Q: What chemical problem does this site on the target, acyl carrier protein from Streptosporangiales, pose for an antibody Fv?

A: The surface is crowded with acids, broken by a few arginines and by greasy patches of leucine, valine and proline. A binder has to answer the charges and still cover the hydrophobic ground. Everything discussed here, structures and binding effects alike, is computed; no laboratory measurement stands behind it.

Q: These are the sequences, each chain numbered sequentially from its first residue.
Target: MAEPRLTYEELAEIVARCTGVTVEPAALEPPTVRFEELDVDSLGVLSIVAELERRHRLVLGPDAEDTTTPRELLNLVNDLAANGE
Starting Fv: VH: EVQLQESGPSLVKPSQTLSLTCSVTGDSITRGHWSWIRKFPGNKLEYMGYITALGDTYYHPSLKSRISITRDTSKNQYYLQLNSVTTEDTATYYCASWMGKVWGAGTTVTVSS VL: DIVLTQSPATLSVTPGDSVSLSCRASQSISENLHWYQQKSHESPRLLIKYAVSSLSGIPSRFSGSGSGTDFTLSINSVETEDFGMYFCQQTETNSRTFGGGTKLEIK
The start is the first incumbent. In it, H:Trp98 packs against target Asp79 and Leu80, while L:Glu31 forms a salt bridge with target Arg71 and a hydrogen bond with Asn75. What follows from H:tryptophan 98 to asparagine with L:glutamate 31 to aspartate?

A: Predicted binding is far weaker, so the incumbent stays. The model finds no dependable placement for the variant, so there are no new contacts to read. Asparagine lacks the broad aromatic surface and aspartate is a shorter acid; either loss could plausibly contribute.

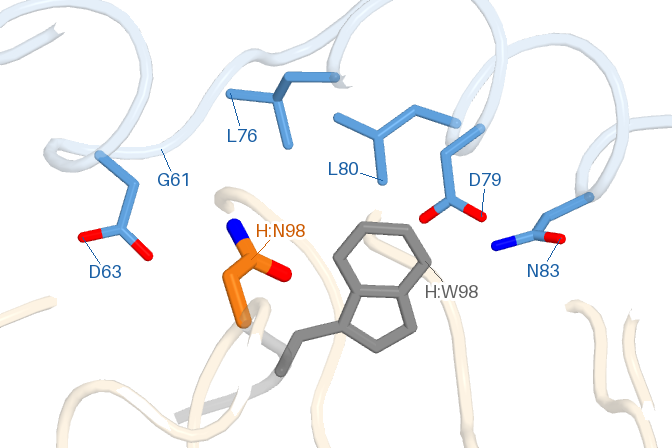
H:tryptophan 98 to asparagine, near target Asp79 and Leu80; old side chain gray, new one orange, target residues blue. Dashes in these pictures mark polar contacts in a single prediction; only those that persist from model to model count as bonds in the text.

Q: Next, H:aspartate 27 to glutamate and L:serine 53 to methionine. H:Asp27 only grazes target Pro62, and L:Ser53 packs on Glu72.

A: Predicted binding is essentially unchanged, and the incumbent is kept. H:Glu27 now packs on target Pro62, and L:Met53 covers Arg71 as well as Glu72. H:His33 and H:Leu54 gain packing on Val59, but L:Tyr50 loses its packing on Leu76, which may offset the gains.

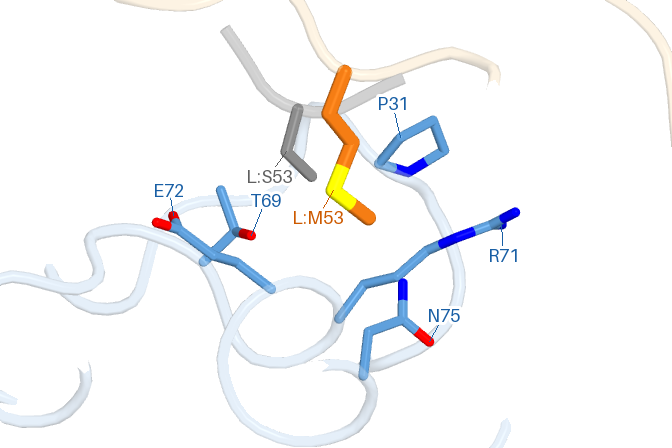
L:serine 53 to methionine, with target Arg71 and Glu72.

Q: What about L:tyrosine 50 to glutamate plus L:asparagine 94 to histidine? L:Tyr50 packs on target Asn75, Leu76 and Asp79 and hydrogen-bonds to Asp79. L:Asn94 packs on Asn83 and hydrogen-bonds to it through both backbone and side chain.

A: This variant badly underperforms in silico, and the incumbent stands. No reliable pose emerges. A likely factor is that glutamate puts a negative charge where the tyrosine met target Asp79, though the histidine's share is unknown.

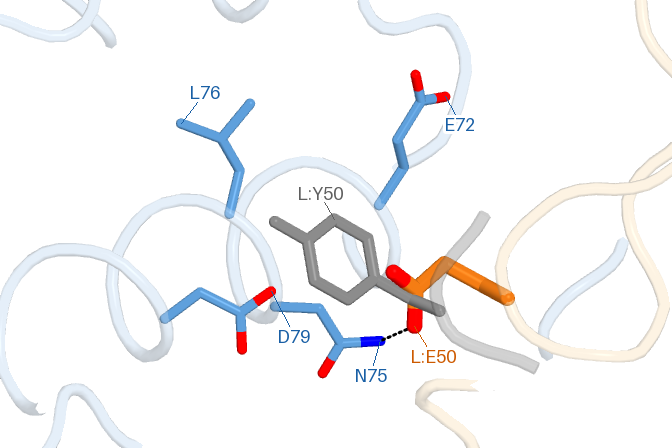
L:tyrosine 50 to glutamate, with target Glu72, Asn75, Leu76 and Asp79.

Q: Suppose the same tyrosine becomes hydrophobic: L:tyrosine 50 to leucine, with L:valine 52 to proline. L:Val52 packs on target Pro31 and Arg71.

A: Again predicted binding is much weaker, with no trustworthy pose and no change of incumbent. Leucine is greasy but has neither an aromatic ring nor a hydroxyl, which may matter here; proline could also disturb the loop.

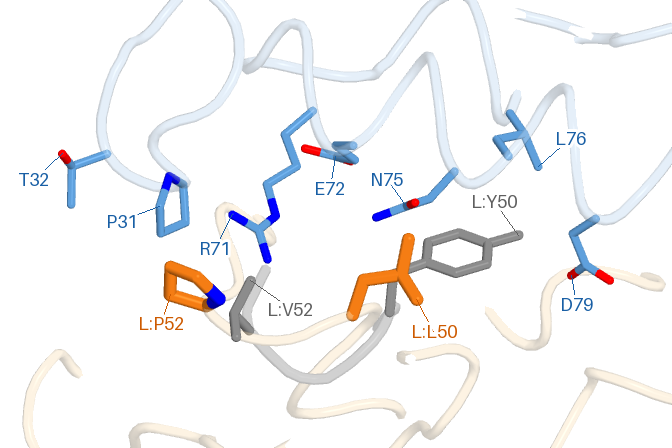
L:tyrosine 50 to leucine and L:valine 52 to proline, laid onto the earlier design's pose, with target Pro31, Arg71, Leu76 and Asp79.

Q: Now H:leucine 54 to arginine and L:glutamate 92 to arginine. H:Leu54 has no steady target contact; L:Glu92 lies just within reach of target Met1 and Asn83.

A: Predicted binding is improved, and both mutations enter the incumbent. H:Arg54 forms a salt bridge with target Glu85 and a hydrogen bond to the backbone of Arg57, while L:Arg92 merely skirts Asn83. Two contacts disappear: the L:Asn94 side-chain bond to the Asn83 backbone and the L:Arg96 salt bridge with Asp79. Added positive charge probably suits this acidic surface.

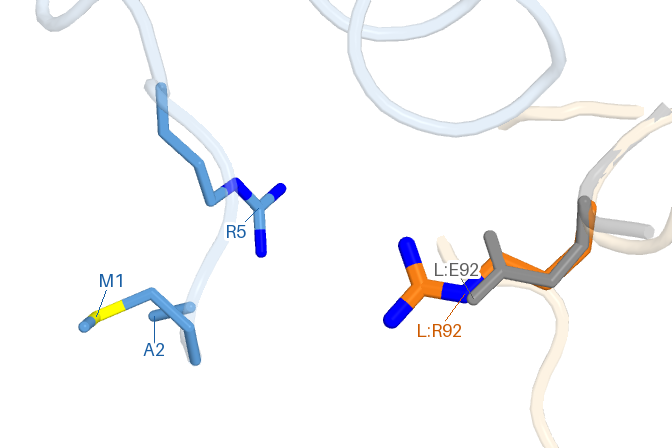
L:glutamate 92 to arginine, with target Met1, Ala2 and Arg5.

Q: From that incumbent, take H:methionine 99 to valine and L:threonine 91 to valine. H:Met99 packs on target Asp63 and Leu76. L:Thr91 hydrogen-bonds to Asp79 and, through its backbone, to Asn83.

A: The variant strongly outperforms in silico and becomes the incumbent. H:Val99 keeps only Asp63, and L:Val91 keeps only the backbone bond. Around them, H:Thr52 packs on target Gly84, H:Trp98 hydrogen-bonds to Asp79, and L:Arg96 regains its salt bridge there, though H:Arg54 loses Glu85. The smaller H:99 side chain may let its neighbours settle better, but the two mutations cannot be separated.

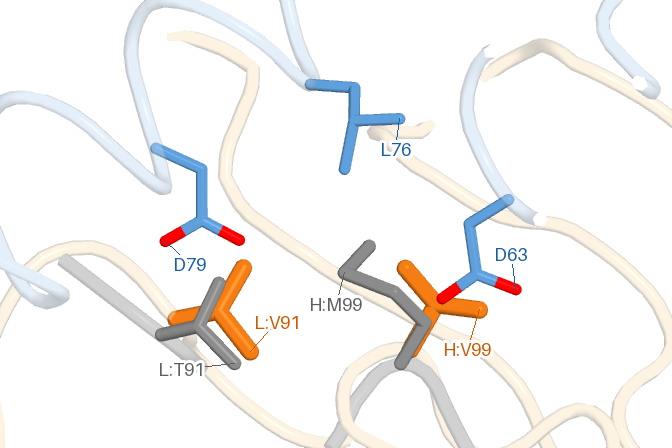
H:methionine 99 to valine and L:threonine 91 to valine, with target Asp63, Leu76 and Asp79.

Q: How does L:tyrosine 50 to arginine fare with L:valine 52 to tyrosine? The old pair still covers target Asn75, Leu76 and Asp79 on one side, Pro31 and Arg71 on the other.

A: Predicted binding is sharply reduced; the incumbent holds. L:Arg50 does make a salt bridge with target Asp79 and packs on Glu72 and Asn75, but misses Leu76. L:Tyr52 packs on Pro31 and Thr32, not Arg71. H:Tyr50, H:Thr52 and H:Trp98 also each lose a contact. Perhaps charge alone cannot replace the tyrosine's aromatic surface.

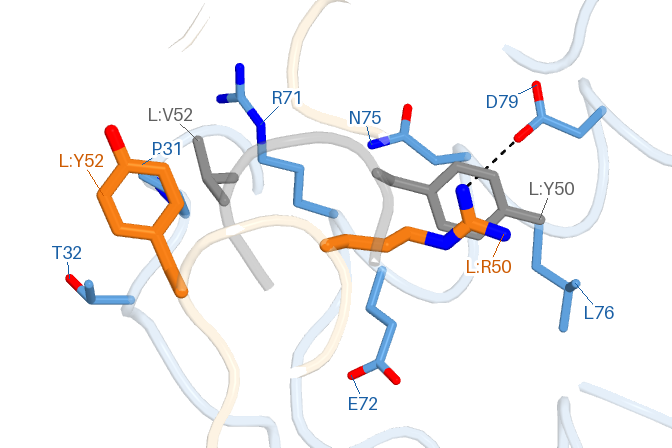
L:tyrosine 50 to arginine and L:valine 52 to tyrosine, with target Pro31, Glu72, Asn75 and Asp79.

Q: Consider H:histidine 33 to tryptophan and H:lysine 101 to asparagine. H:His33 hydrogen-bonds to the backbone of target Val59 and packs on Leu80; H:Lys101 forms a salt bridge with Asp66.

A: In silico this one falls far behind, and nothing is carried forward. H:Trp33 packs on target Leu80, Asn83 and Gly84 but gives up the Val59 bond. H:Asn101 only brushes Asp63. Losing the lysine's charge opposite an acid is a probable cost, alongside the histidine's lost hydrogen bond.

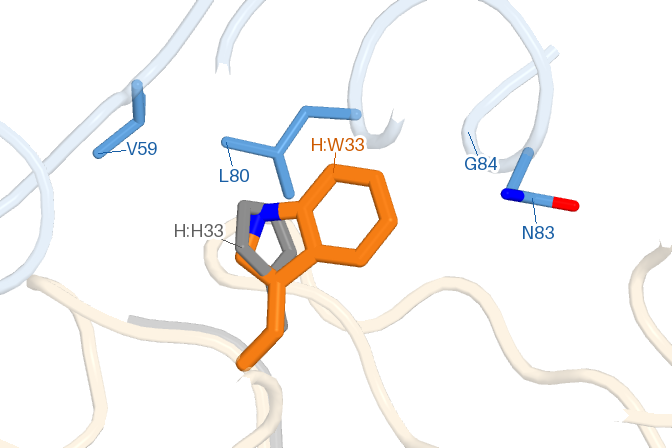
H:histidine 33 to tryptophan, with target Val59, Leu80, Asn83 and Gly84.

Q: And the same tryptophan at H:33, with lysine 101 left alone and H:glycine 32 to leucine? H:Gly32 sits at the edge of target Val59.

A: Predicted binding is much weaker here too, leaving the incumbent in place. H:Leu32 gains packing on target Pro62 and Asp63, and H:Trp33 packs as before. But the H:Arg54 bond to the Arg57 backbone, the H:Trp98 bond to Asp79 and H:Thr52 packing on Gly84 all vanish. Tryptophan's bulk may be displacing its neighbours.

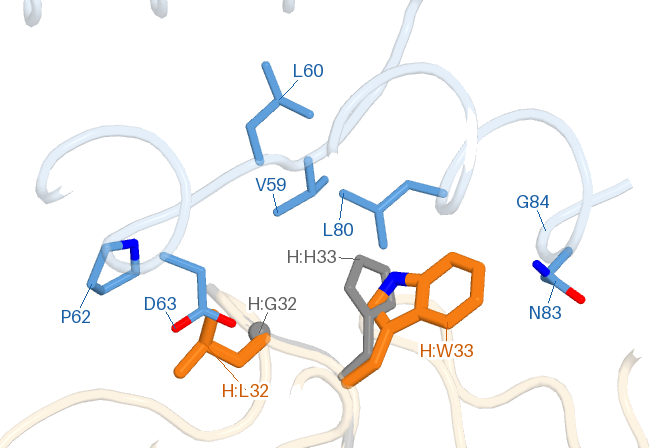
H:glycine 32 to leucine and H:histidine 33 to tryptophan, with target Val59, Pro62, Leu80 and Asn83.

Q: Then H:glycine 32 to leucine with H:lysine 101 to asparagine, keeping H:His33?

A: The variant underperforms by a wide margin, and the incumbent remains. H:Leu32 packs on target Pro62 and H:Arg54 regains Glu85, yet H:Asn101 barely reaches Asp63. The H:Arg31 salt bridge with Glu65 and the H:His33 bond to Val59 are gone as well. Fewer positive charges facing acids is a reasonable explanation.

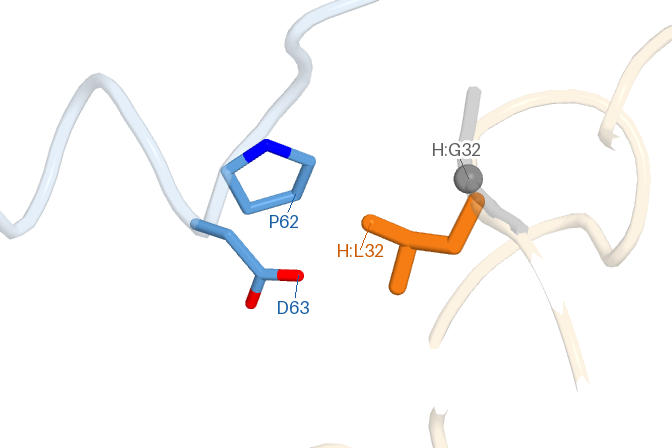
H:glycine 32 to leucine, with target Pro62 and Asp63.

Q: What of H:glycine 32 to serine with L:arginine 96 to glutamate? L:Arg96 is salt-bridged to target Asp79.

A: Predicted binding drops heavily; neither mutation is kept. H:Ser32 comes only marginally near target Pro62, and L:Glu96 holds no steady contact. H:Trp98 also loses its bond to Asp79. Swapping a positive charge for a negative one beside an aspartate probably causes repulsion.

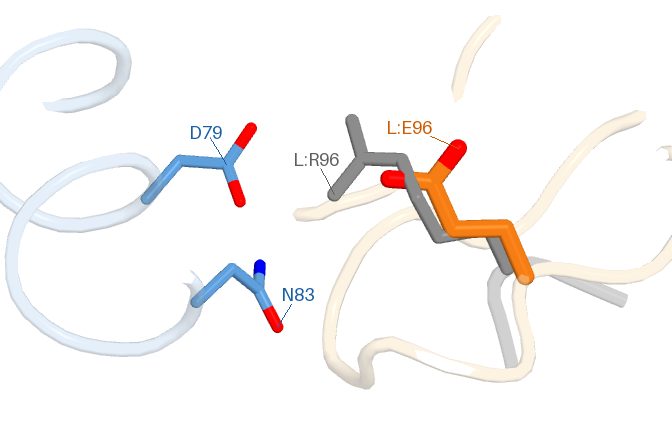
L:arginine 96 to glutamate, with target Asp79 and Asn83.

Q: Would an aromatic work there: L:arginine 96 to tryptophan, with L:threonine 93 to valine? L:Thr93 lies at the fringe of target Asn83.

A: In silico it is far weaker than the incumbent, which survives. L:Trp96 finds no lasting target contact and L:Val93 stays at the fringe. H:Arg54 regains Glu85, but the L:Asn94 backbone bond to Asn83 is lost. Tryptophan cannot supply the charge that pairs with Asp79, a likely part of the deficit.

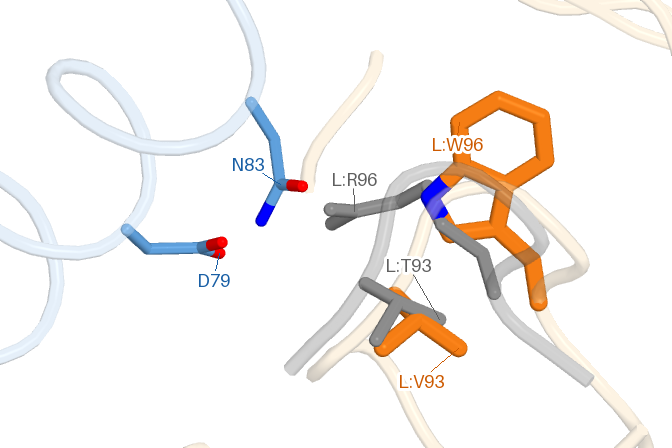
L:arginine 96 to tryptophan and L:threonine 93 to valine, with target Asp79 and Asn83.

Q: Try H:tryptophan 98 to isoleucine and H:valine 99 to leucine. H:Trp98 now packs on target Asp79, Leu80 and Asn83 and hydrogen-bonds to Asp79; H:Val99 packs on Asp63.

A: Predicted binding is weaker, by a clear but less drastic step, and the incumbent stays. H:Ile98 only skims target Leu80, while H:Leu99 still packs on Asp63. Isoleucine has neither the indole's breadth nor its hydrogen-bonding group, which probably hurts.

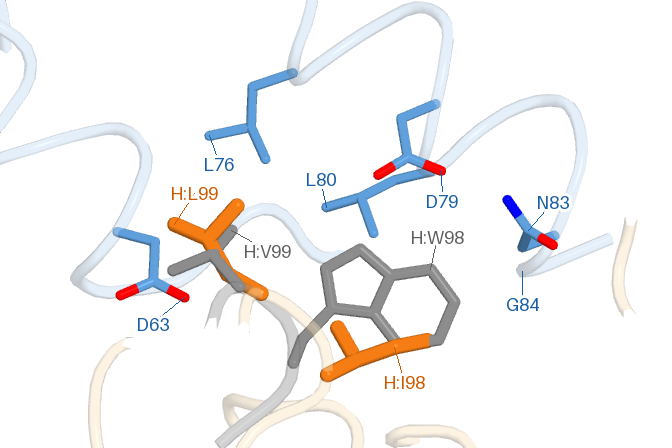
H:tryptophan 98 to isoleucine and H:valine 99 to leucine, with target Asp63, Asp79, Leu80 and Asn83.

Q: Now H:glycine 32 to leucine with H:tryptophan 34 to leucine. H:Trp34 has no steady target contact.

A: This variant outperforms in silico and is the new incumbent, with both leucines carried forward. H:Leu32 packs on target Pro62; H:Leu34 still touches nothing on the target. H:Arg54 regains Glu85, H:His33 adds packing on Glu85, and H:Tyr50 adds Gly84. Leucine against proline is a sensible hydrophobic match, but the contacts do not show what H:Leu34 contributes.

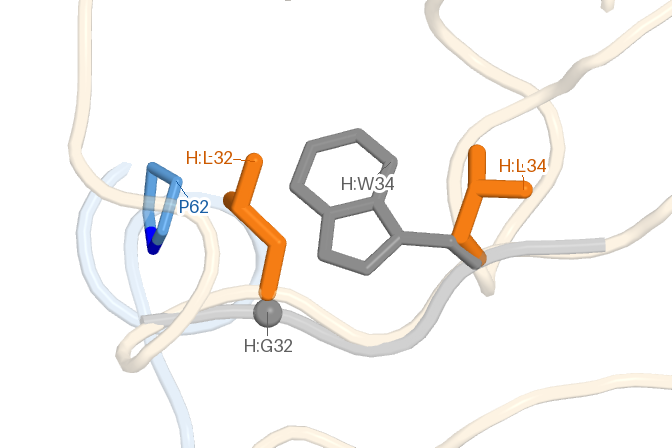
H:glycine 32 to leucine and H:tryptophan 34 to leucine, with target Pro62.

Q: Against that incumbent, H:arginine 31 to methionine and H:valine 99 to tyrosine? H:Arg31 is salt-bridged to target Glu65; H:Val99 packs on Asp63 and bonds to it through its backbone.

A: Predicted binding is greatly reduced, so both mutations are dropped. H:Met31 packs on target Val59 instead. H:Tyr99 packs on Asp63 and Leu76 and hydrogen-bonds to the Leu76 backbone. Those new contacts do not rescue the prediction; the lost arginine charge is one plausible reason.

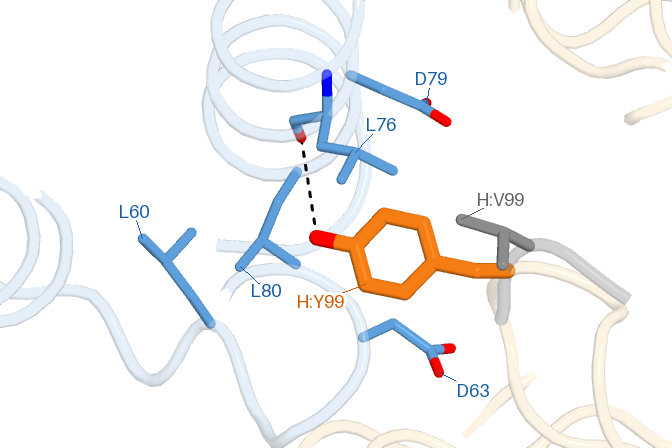
H:valine 99 to tyrosine, with target Leu60, Asp63, Leu76 and Asp79.

Q: And H:leucine 32 to aspartate with H:histidine 33 to glutamine? H:Leu32 packs on target Pro62; H:His33 bonds to the Val59 backbone and packs on Leu80 and Glu85.

A: The variant underperforms plainly, though not drastically, and the incumbent stays. H:Asp32 still packs on target Pro62, but H:Gln33 keeps only Leu80. H:Tyr50 and H:Thr52 both lose Gly84. An added negative charge on an acidic surface is a likely handicap.

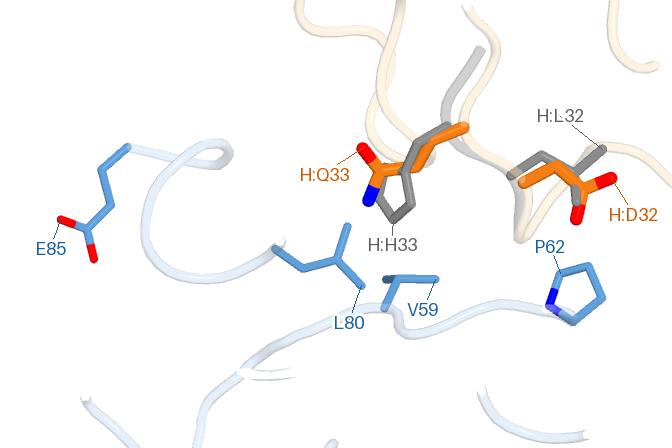
H:leucine 32 to aspartate and H:histidine 33 to glutamine, with target Val59, Pro62, Leu80 and Glu85.

Q: Next, L:glutamate 31 to glutamine and L:tyrosine 50 to lysine. L:Glu31 pairs with target Arg71 and contacts Asn75; L:Tyr50 keeps its Asn75, Leu76 and Asp79 contacts.

A: Predicted binding is far weaker, without a credible pose, and the incumbent is untouched. Glutamine cannot pair with Arg71 by charge, and lysine has no aromatic ring; either may matter.

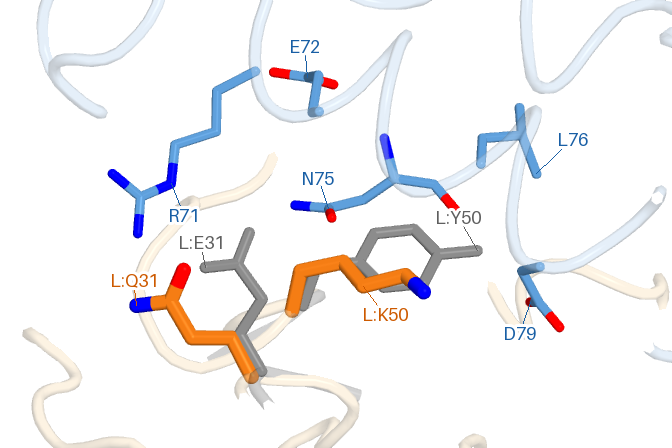
L:glutamate 31 to glutamine and L:tyrosine 50 to lysine, laid onto the earlier design's pose, with target Arg71, Asn75, Leu76 and Asp79.

Q: Finally, H:arginine 54 to glutamine and L:tyrosine 50 to histidine? H:Arg54 holds target Glu85 and the Arg57 backbone.

A: Predicted binding is reduced, plainly rather than drastically, and the incumbent is retained. The whole pose shifts. H:Gln54 hydrogen-bonds to the target Val59 backbone, and L:His50 packs only on Glu72. Neutral glutamine cannot keep the salt bridge, a probable loss, but the shift blurs any finer explanation.

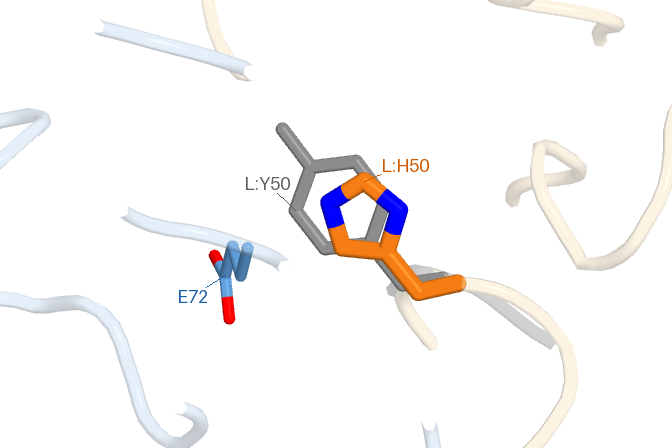
L:tyrosine 50 to histidine, the old binder laid onto the new pose, with target Glu72.

Q: Which design is best overall?

A: The one carrying H:Leu32, H:Leu34, H:Arg54, H:Val99, L:Val91 and L:Arg92. Its predicted binding is far stronger than the start's.
Final Fv: VH: EVQLQESGPSLVKPSQTLSLTCSVTGDSITRLHLSWIRKFPGNKLEYMGYITARGDTYYHPSLKSRISITRDTSKNQYYLQLNSVTTEDTATYYCASWVGKVWGAGTTVTVSS VL: DIVLTQSPATLSVTPGDSVSLSCRASQSISENLHWYQQKSHESPRLLIKYAVSSLSGIPSRFSGSGSGTDFTLSINSVETEDFGMYFCQQVRTNSRTFGGGTKLEIK

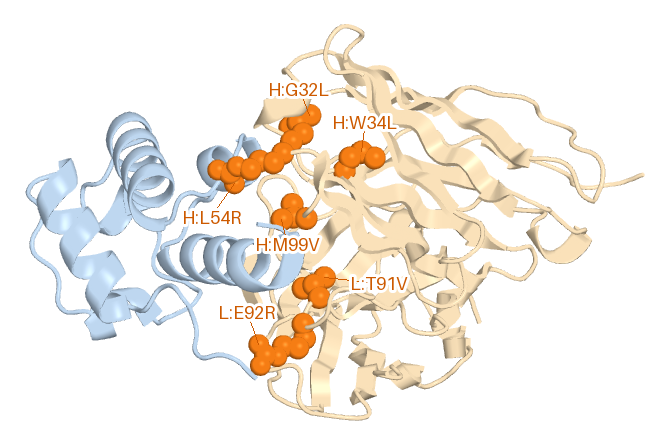
The whole final complex, target pale blue and binder pale orange, with side chains that differ from the start as orange spheres.

Q: So what does this target want from a binder?

A: The predictions favor positive charge opposite its acids: H:Arg31 for target Glu65, H:Arg54 for Glu85, H:Lys101 for Asp66 and L:Arg96 for Asp79. Every variant that removes one of these is predicted weaker. L:Glu31 is the useful exception, an acid facing Arg71; neither aspartate nor glutamine does well there.

Aromatic residues anchor the middle. H:Trp98 covers Asp79, Leu80 and Asn83, and L:Tyr50 covers Asn75, Leu76 and Asp79. Glutamate, leucine, arginine, lysine and histidine all fare worse at L:50. H:His33 also looks worth keeping over tryptophan or glutamine. At H:99, compact valine is favored over the larger side chains tried.

H:Leu32 suits Pro62, but only in the right company: it wins beside H:Leu34 and loses beside H:Trp33 or H:Asn101. What to avoid is new negative charge facing the acids, and bulk that costs neighbours their contacts. Since every variant pairs two mutations, these position-by-position lessons remain inferences, best checked one mutation at a time.